# Side-chain replacements in a minibinder against a DUF5105 domain-containing protein

The target is a DUF5105 domain-containing protein, possibly just one domain of it. Its site is mostly helical, with some strand and loop residues, and mixes aromatic and aliphatic side chains with charged ones.

Target sequence: MKKILVIMLFALSLQIFGQGYEVTKGKNVTLSAEQIEMENKKIEEKIKYYINRGFKEYLSTFSEAENAMKNQKNNKSEDIYLYKTFLEVYSQMFDLMAENTKIEVKSIKYLLNSKAIVKCEIKIPSFDKLDNLSEEEIQKSLVEKYNADKLKNMNEKEIAAEFLMYMIDSMKKEFKENPSYEITKKDITFEKKGNDWKSKEYEEMFK

The binder has 77 residues and meets the site mainly through two helices.

Starting binder: SLLNLIRYLFYKVAKKIVRVIIKKGGASEADKEFLKFLKKFIKNFDFLYDMFGNDDDYDEEIEKEKEELKELIEEAE

Backbone model:
Amino acid sequence: MKKILVIMLFALSLQIFGQGYEVTKGKNVTLSAEQIEMENKKIEEKIKYYINRGFKEYLSTFSEAENAMKNQKNNKSEDIYLYKTFLEVYSQMFDLMAENTKIEVKSIKYLLNSKAIVKCEIKIPSFDKLDNLSEEEIQKSLVEKYNADKLKNMNEKEIAAEFLMYMIDSMKKEFKENPSYEITKKDITFEKKGNDWKSKEYEEMFK
Amino acid sequence: SLLNLIRYLFYKVAKKIVRVIIKKGGASEADKEFLKFLKKFIKNFDFLYDMFGNDDDYDEEIEKEKEELKELIEEAE
């Protein structure tokens, strides 16, 4: 699981920087074409840094949770089973997002040697067709999957665990069969301080 | 978007689980550990929403679900 997450984060970063994009500069910009190419790469690396740092908190939280569940002596209790299932399902949901989210730089405009505006598009998986993932429909599917006697003998935590498993399986199936995306447009203003491009918005987000 | 769907489902399912914890009248050690991780997951979703969301993605119902979950967690603790 951790190796899969690392590979998916790396693939996401590659999609950010593997495409040509428009670069313009204002009349007060004195950077040469070679300097612009170098500065473009620095800006791309900084966008990659912000994205990876955003996912780092997620990875740390899952690592802590996995270690806590592994250290519990009674792993066969229904409580531990439910909480392990919850972690696994949400890990798979985030894996699905990381595998399929794409960030594309569309343009970089240099306003000054030390100021640039980057236009990005973020393509995020969409599940508008999952309106049929109601609690009622999931419960109906569980009754069809399990006979009534097994369901009667399951407590609420076991039923919740099966609900979570059905939900992630349904999300994976729907996206595999009918991939859909929503596009979010972002403009990122970068200012260069020393040799480092910084976005005030993202720097404040990580304080 | 997927982030909003994940947030919605996370909050809805987690509320059901926390309500079960409240109804039994005392959180076990496993329940307490789970409640602790729910608070961390809420923070993680807030970070991801700030990273990838925009004003057009704001959903009042999802924010209501988040706040209700936070209240239930406090009650269960």

All structures here come from models, and the effects on binding are predicted from them, not measured. Each trial makes replacements in the best binder so far, called the template.

## Trial 1: F34L+F37V

F34L+F37V performs about like the starting template in silico. Both helix 2 side chains shrink: L34 keeps target Y83 but loses F86, and V37 keeps target E64 and A65 but loses A68. The binder also shifts and makes new contacts elsewhere, which may compensate. The template stays.

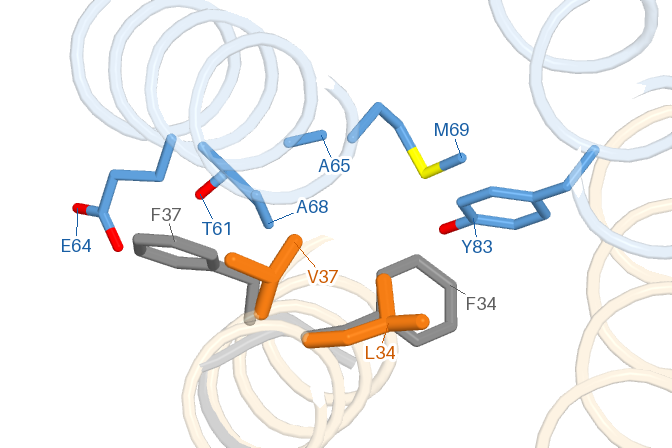
F34L+F37V near target E64, A65 and Y83, with the old binder laid onto the new pose, old side chains gray, new ones orange and target residues blue. In every panel, a dashed line is a polar contact in that particular model; the text follows the consensus of the predictions, so the two can differ.

## Trial 2: V20M

V20M gives a predicted gain and enters the template. On helix 1, valine touches target E156, while methionine also reaches K157. Its longer, flexible chain plausibly covers more of the hydrocarbon stems of these charged residues.

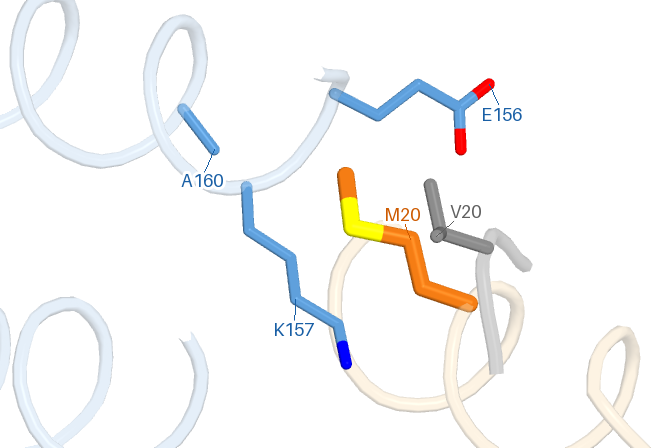
V20M beside target E156, K157 and A160.

## Trial 3: I17A+F34L

I17A+F34L brings a large predicted loss and is dropped. In the template, I17 on helix 1 rests against target L82 and F86, and binder F34 against target Y83 and F86. The variant cannot be placed reliably. Trimming both side chains probably removes too much hydrophobic cover from one patch.

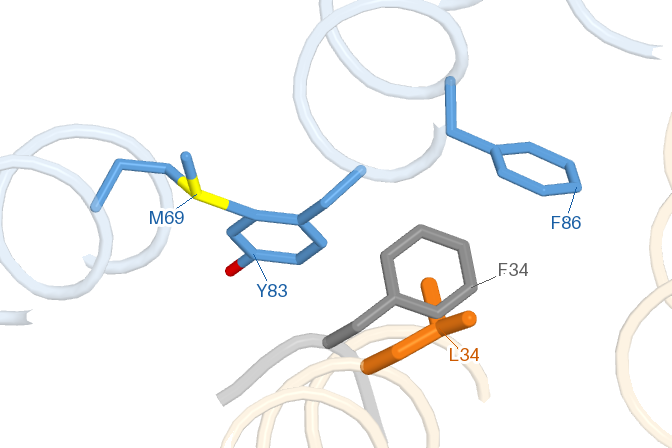
F34L with target M69, Y83 and F86.

## Trial 4: E29L

E29L makes no appreciable predicted difference and is not kept. Either side chain at this helix 2 position only grazes target Q72, so leucine seems to have little to bury.

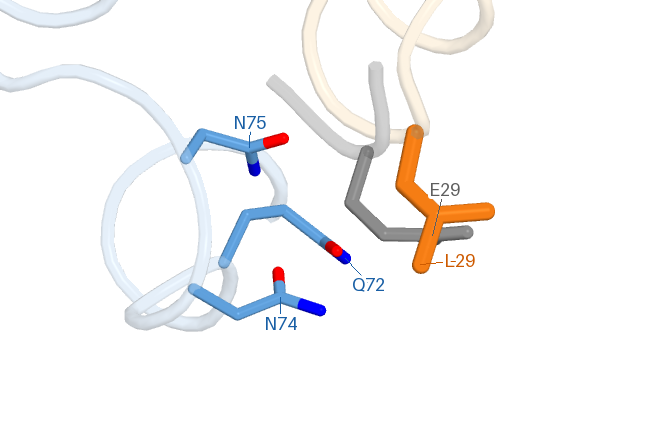
E29L near target Q72, N74 and N75.

## Trial 5: F41M+D50K

F41M+D50K outperforms the template by a wide margin in silico and takes its place. On helix 2, position 41 trades target Y90 for Y58, T61 and F62, perhaps because methionine bends where a ring cannot. Binder K50 still touches target M205 and adds a backbone hydrogen bond to K186. The two contributions cannot be separated.

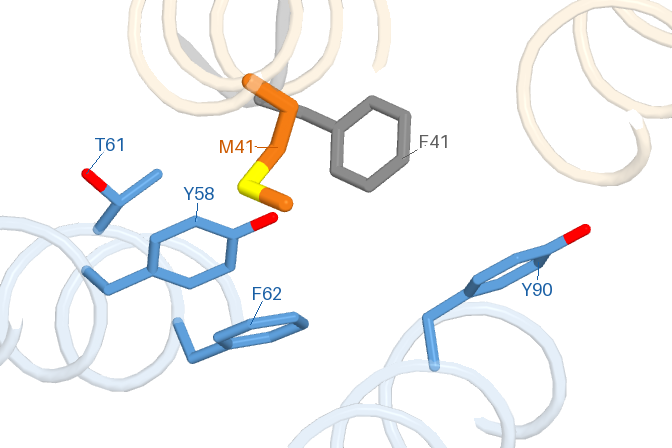
F41M among target Y58, T61, F62 and Y90.

## Trial 6: F37W+D57S

With F37W+D57S, the predicted loss is large, and the template stands. Binder F37 by now nestles among target T61, F62, A65, F86 and L87. Tryptophan keeps only the last three, suggesting a poorer fit. Serine at loop position 57 removes a likely repulsion with target E182 but makes no stable contact. The bulkier ring is the likelier cause, though it is not tested alone.

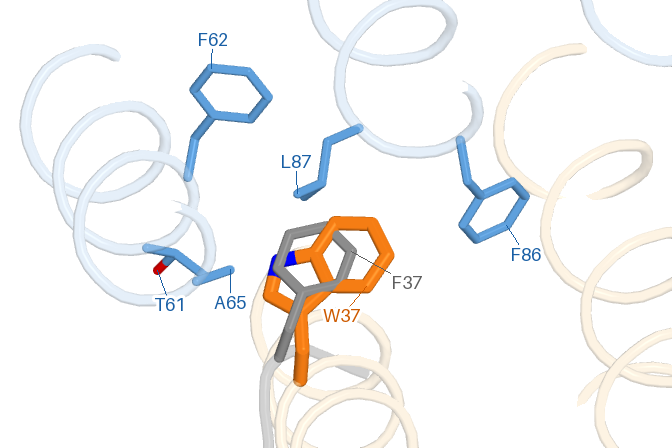
F37W among target T61, F62, A65, F86 and L87.

## Trial 7: V13N+F47K

V13N+F47K yields a predicted gain, and both replacements carry forward. On helix 1, N13 gives up target F86, keeps L164 and hydrogen-bonds to Y90. On helix 2, K47 leaves target G54 and F206, keeps M205 and forms a salt bridge with E57. Well-matched polar partners may repay the lost packing.

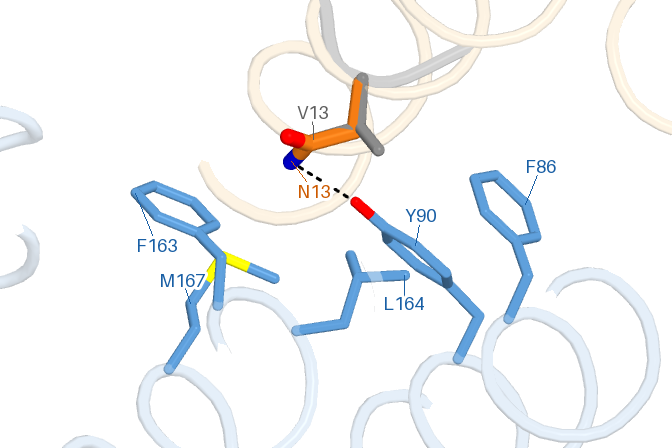
V13N near target F86, Y90 and L164.

## Trial 8: F34Y+K50R

F34Y+K50R is neutral in silico, leaving the template unchanged. Tyrosine preserves the aromatic contacts with target Y83 and F86. Arginine retains target M205 and the bond to K186, which uses the binder's backbone.

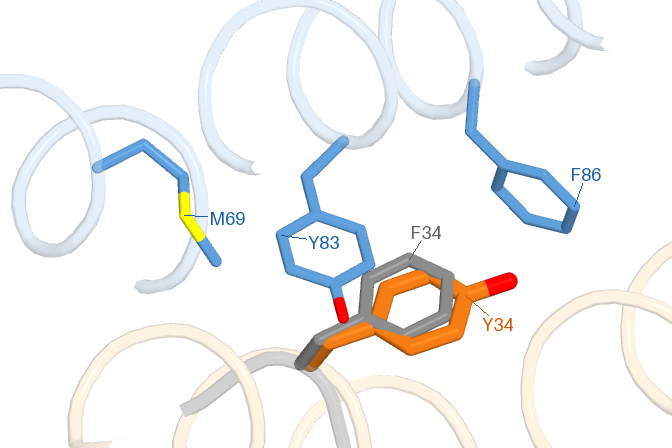
F34Y beside target M69, Y83 and F86.

## Trial 9: L48N+K50R

Neither gain nor loss is predicted for L48N+K50R, so it is set aside. On helix 2, N48 keeps target Y58 but exchanges packing against F94 for a hydrogen bond to E57, possibly an even trade. Binder R50 loses the bond to target K186 and only brushes M205.

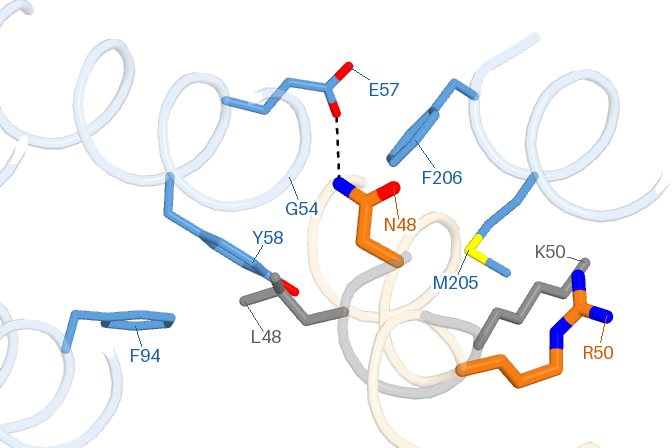
L48N+K50R with target E57, Y58, F94 and M205.

## Trial 10: N44V+F45M

N44V+F45M outperforms the template in silico and succeeds it. On helix 2, V44 gives up a hydrogen bond to target T61 and lies against E57 as well as Y58. Binder F45 hardly reaches target Y58, whereas methionine settles against F94. Better nonpolar packing by either or both could explain the gain.

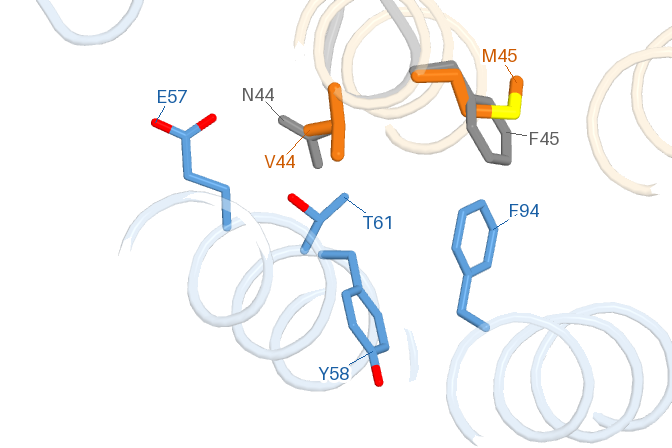
N44V+F45M against target E57, Y58, T61 and F94.

## Trial 11: I6L+G53E

I6L+G53E ties with the template in silico and is not adopted. Leucine on helix 1 meets the same target M93, F94 and M97 as isoleucine. In the binder's loop, E53 keeps glycine's backbone hydrogen bond to target K186 without adding a salt bridge.

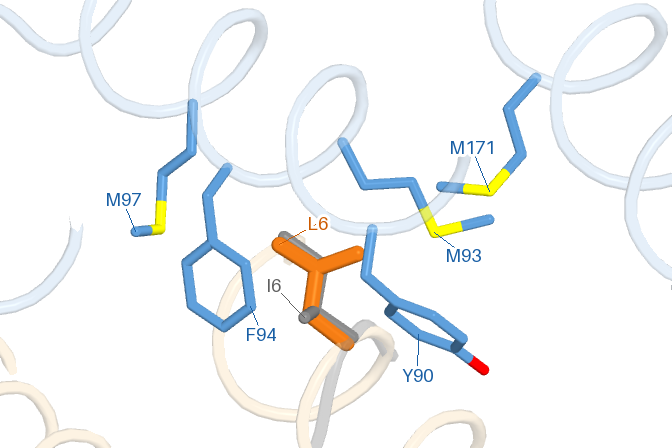
I6L near target M93, F94 and M97.

## Trial 12: F34D+L48F

F34D+L48F underperforms severely in silico and is discarded. No dependable model of the complex emerges. Aspartate puts a charge where a ring covered target Y83 and F86, and phenylalanine may crowd leucine's place against target G54, F55 and F94. Either could be responsible.

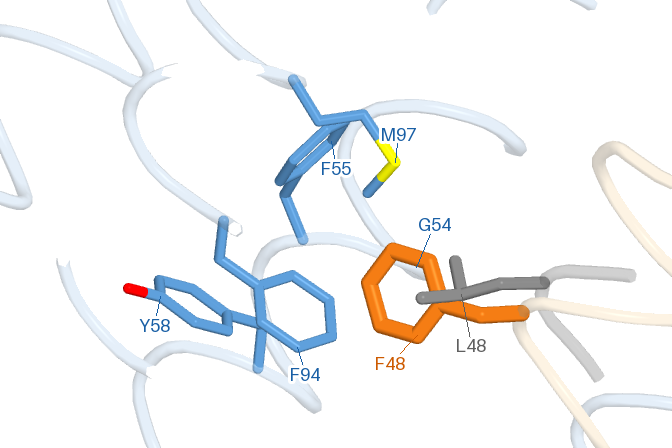
L48F with target G54, F55 and F94.

## Trial 13: L9F+A14G

L9F+A14G leaves predicted binding about level, and the template holds. On helix 1, F9 swaps packing against target Y90 for L133, keeping M167 and its backbone bond to Y90. Glycine at 14 loses most of alanine's contact with target F86, at little apparent cost.

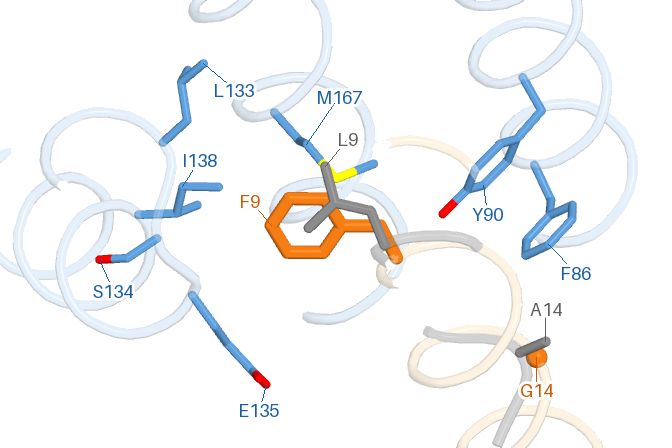
L9F+A14G near target F86, Y90, L133 and M167.

## Trial 14: F10W

A predicted loss follows F10W, which is rejected. Both rings on helix 1 contact target F86 and Y90, so their own contacts do not explain it. Elsewhere, binder L9, K40 and L48 lose packing against target Y90, T61 and F55 respectively, hinting that the larger ring disturbs the fit.

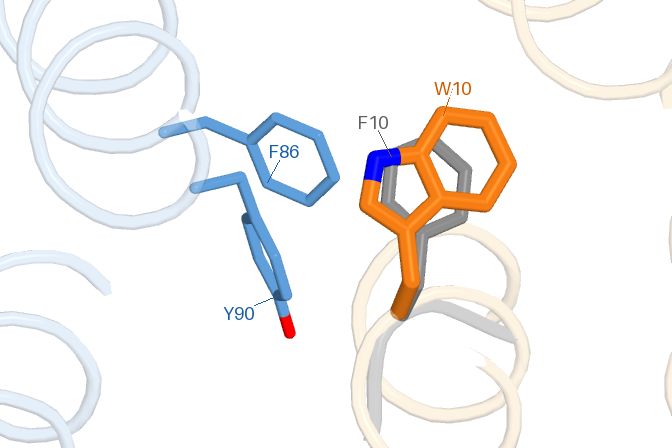
F10W against target F86 and Y90.

## Trial 15: L9F

L9F alone matches the template in silico and is not retained. The ring again exchanges packing against target Y90 for L133 while holding M167. The similar result with and without A14G suggests that both replacements are tolerated.

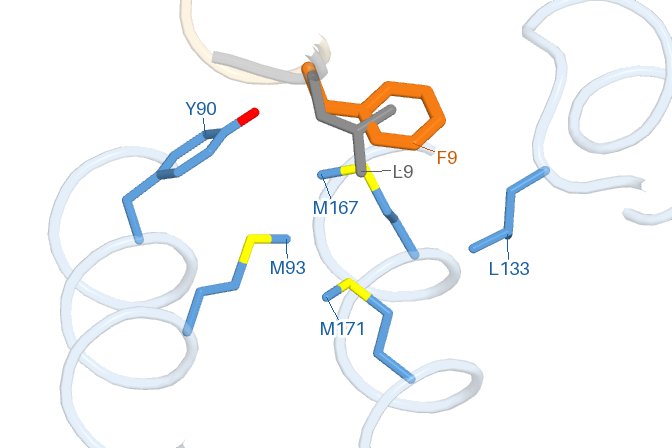
L9F beside target Y90, L133 and M167.

## Trial 16: F34W+V44W

F34W+V44W underperforms in silico, so the template remains. Binder W34 keeps target Y83 and F86. Binder W44 keeps target E57 and Y58, adding F94 and a hydrogen bond to the backbone of G54. However, binder I17 and A30 both lose target Y83, so the added bulk may cost packing elsewhere.

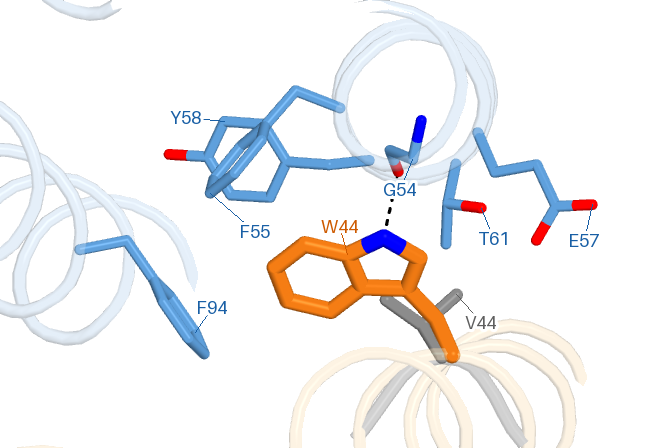
V44W among target G54, E57, Y58 and F94.

## Trial 17: K50T

K50T comes out about even in silico and is not kept. Threonine preserves the backbone bond to target K186 and the contact with M205, and also touches E201. A positive charge therefore seems unnecessary here.

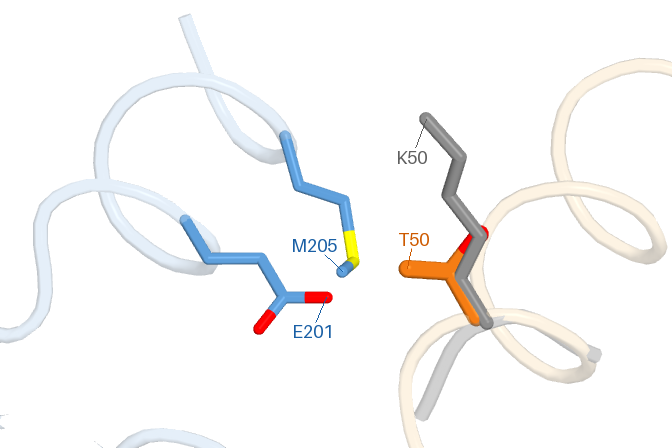
K50T beside target E201 and M205.

## The resulting design

The best design carries V13N+V20M+F41M+N44V+F45M+F47K+D50K. It far outperforms the start in silico, and its interface is modelled with confidence.

Final binder: SLLNLIRYLFYKNAKKIVRMIIKKGGASEADKEFLKFLKKMIKVMDKLYKMFGNDDDYDEEIEKEKEELKELIEEAE

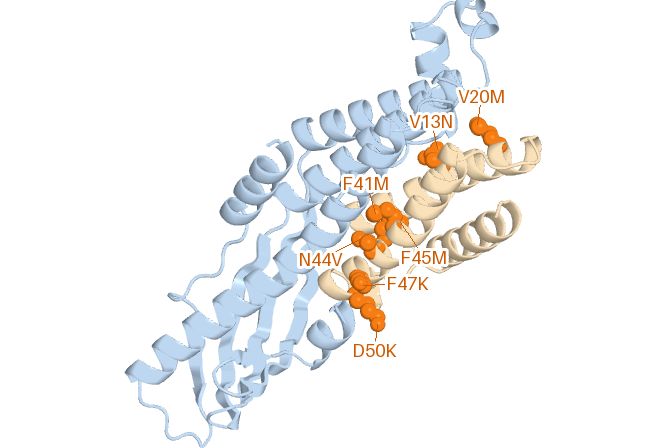
The final complex, with the target pale blue, the binder pale orange and side chains that differ from the start as orange spheres.

## What this target wants from a binder

The predictions favor a closely fitted hydrophobic core, with binder F10, I17, F34 and F37 gathered around target F86. Phenylalanine suits 10 and 37, and either phenylalanine or tyrosine suits 34. Beyond this core, they favor methionine at binder position 20 and, as parts of paired replacements, methionine at 41 and 45 and valine at 44.

Polar side chains are favored, again as a pair, at two places with partners: binder N13 facing target Y90, and binder K47 facing target E57. Binder positions 6 and 9 accept the alternative hydrophobic residues tried, while 29, 50 and 53 tolerate changes in charge.

The predictions argue against shrinking binder positions 17 and 34 together, and against combining aspartate at 34 with a ring at 48. They also disfavor oversized rings: every variant with tryptophan, whether at 10, at 37 or at both 34 and 44, underperforms in silico.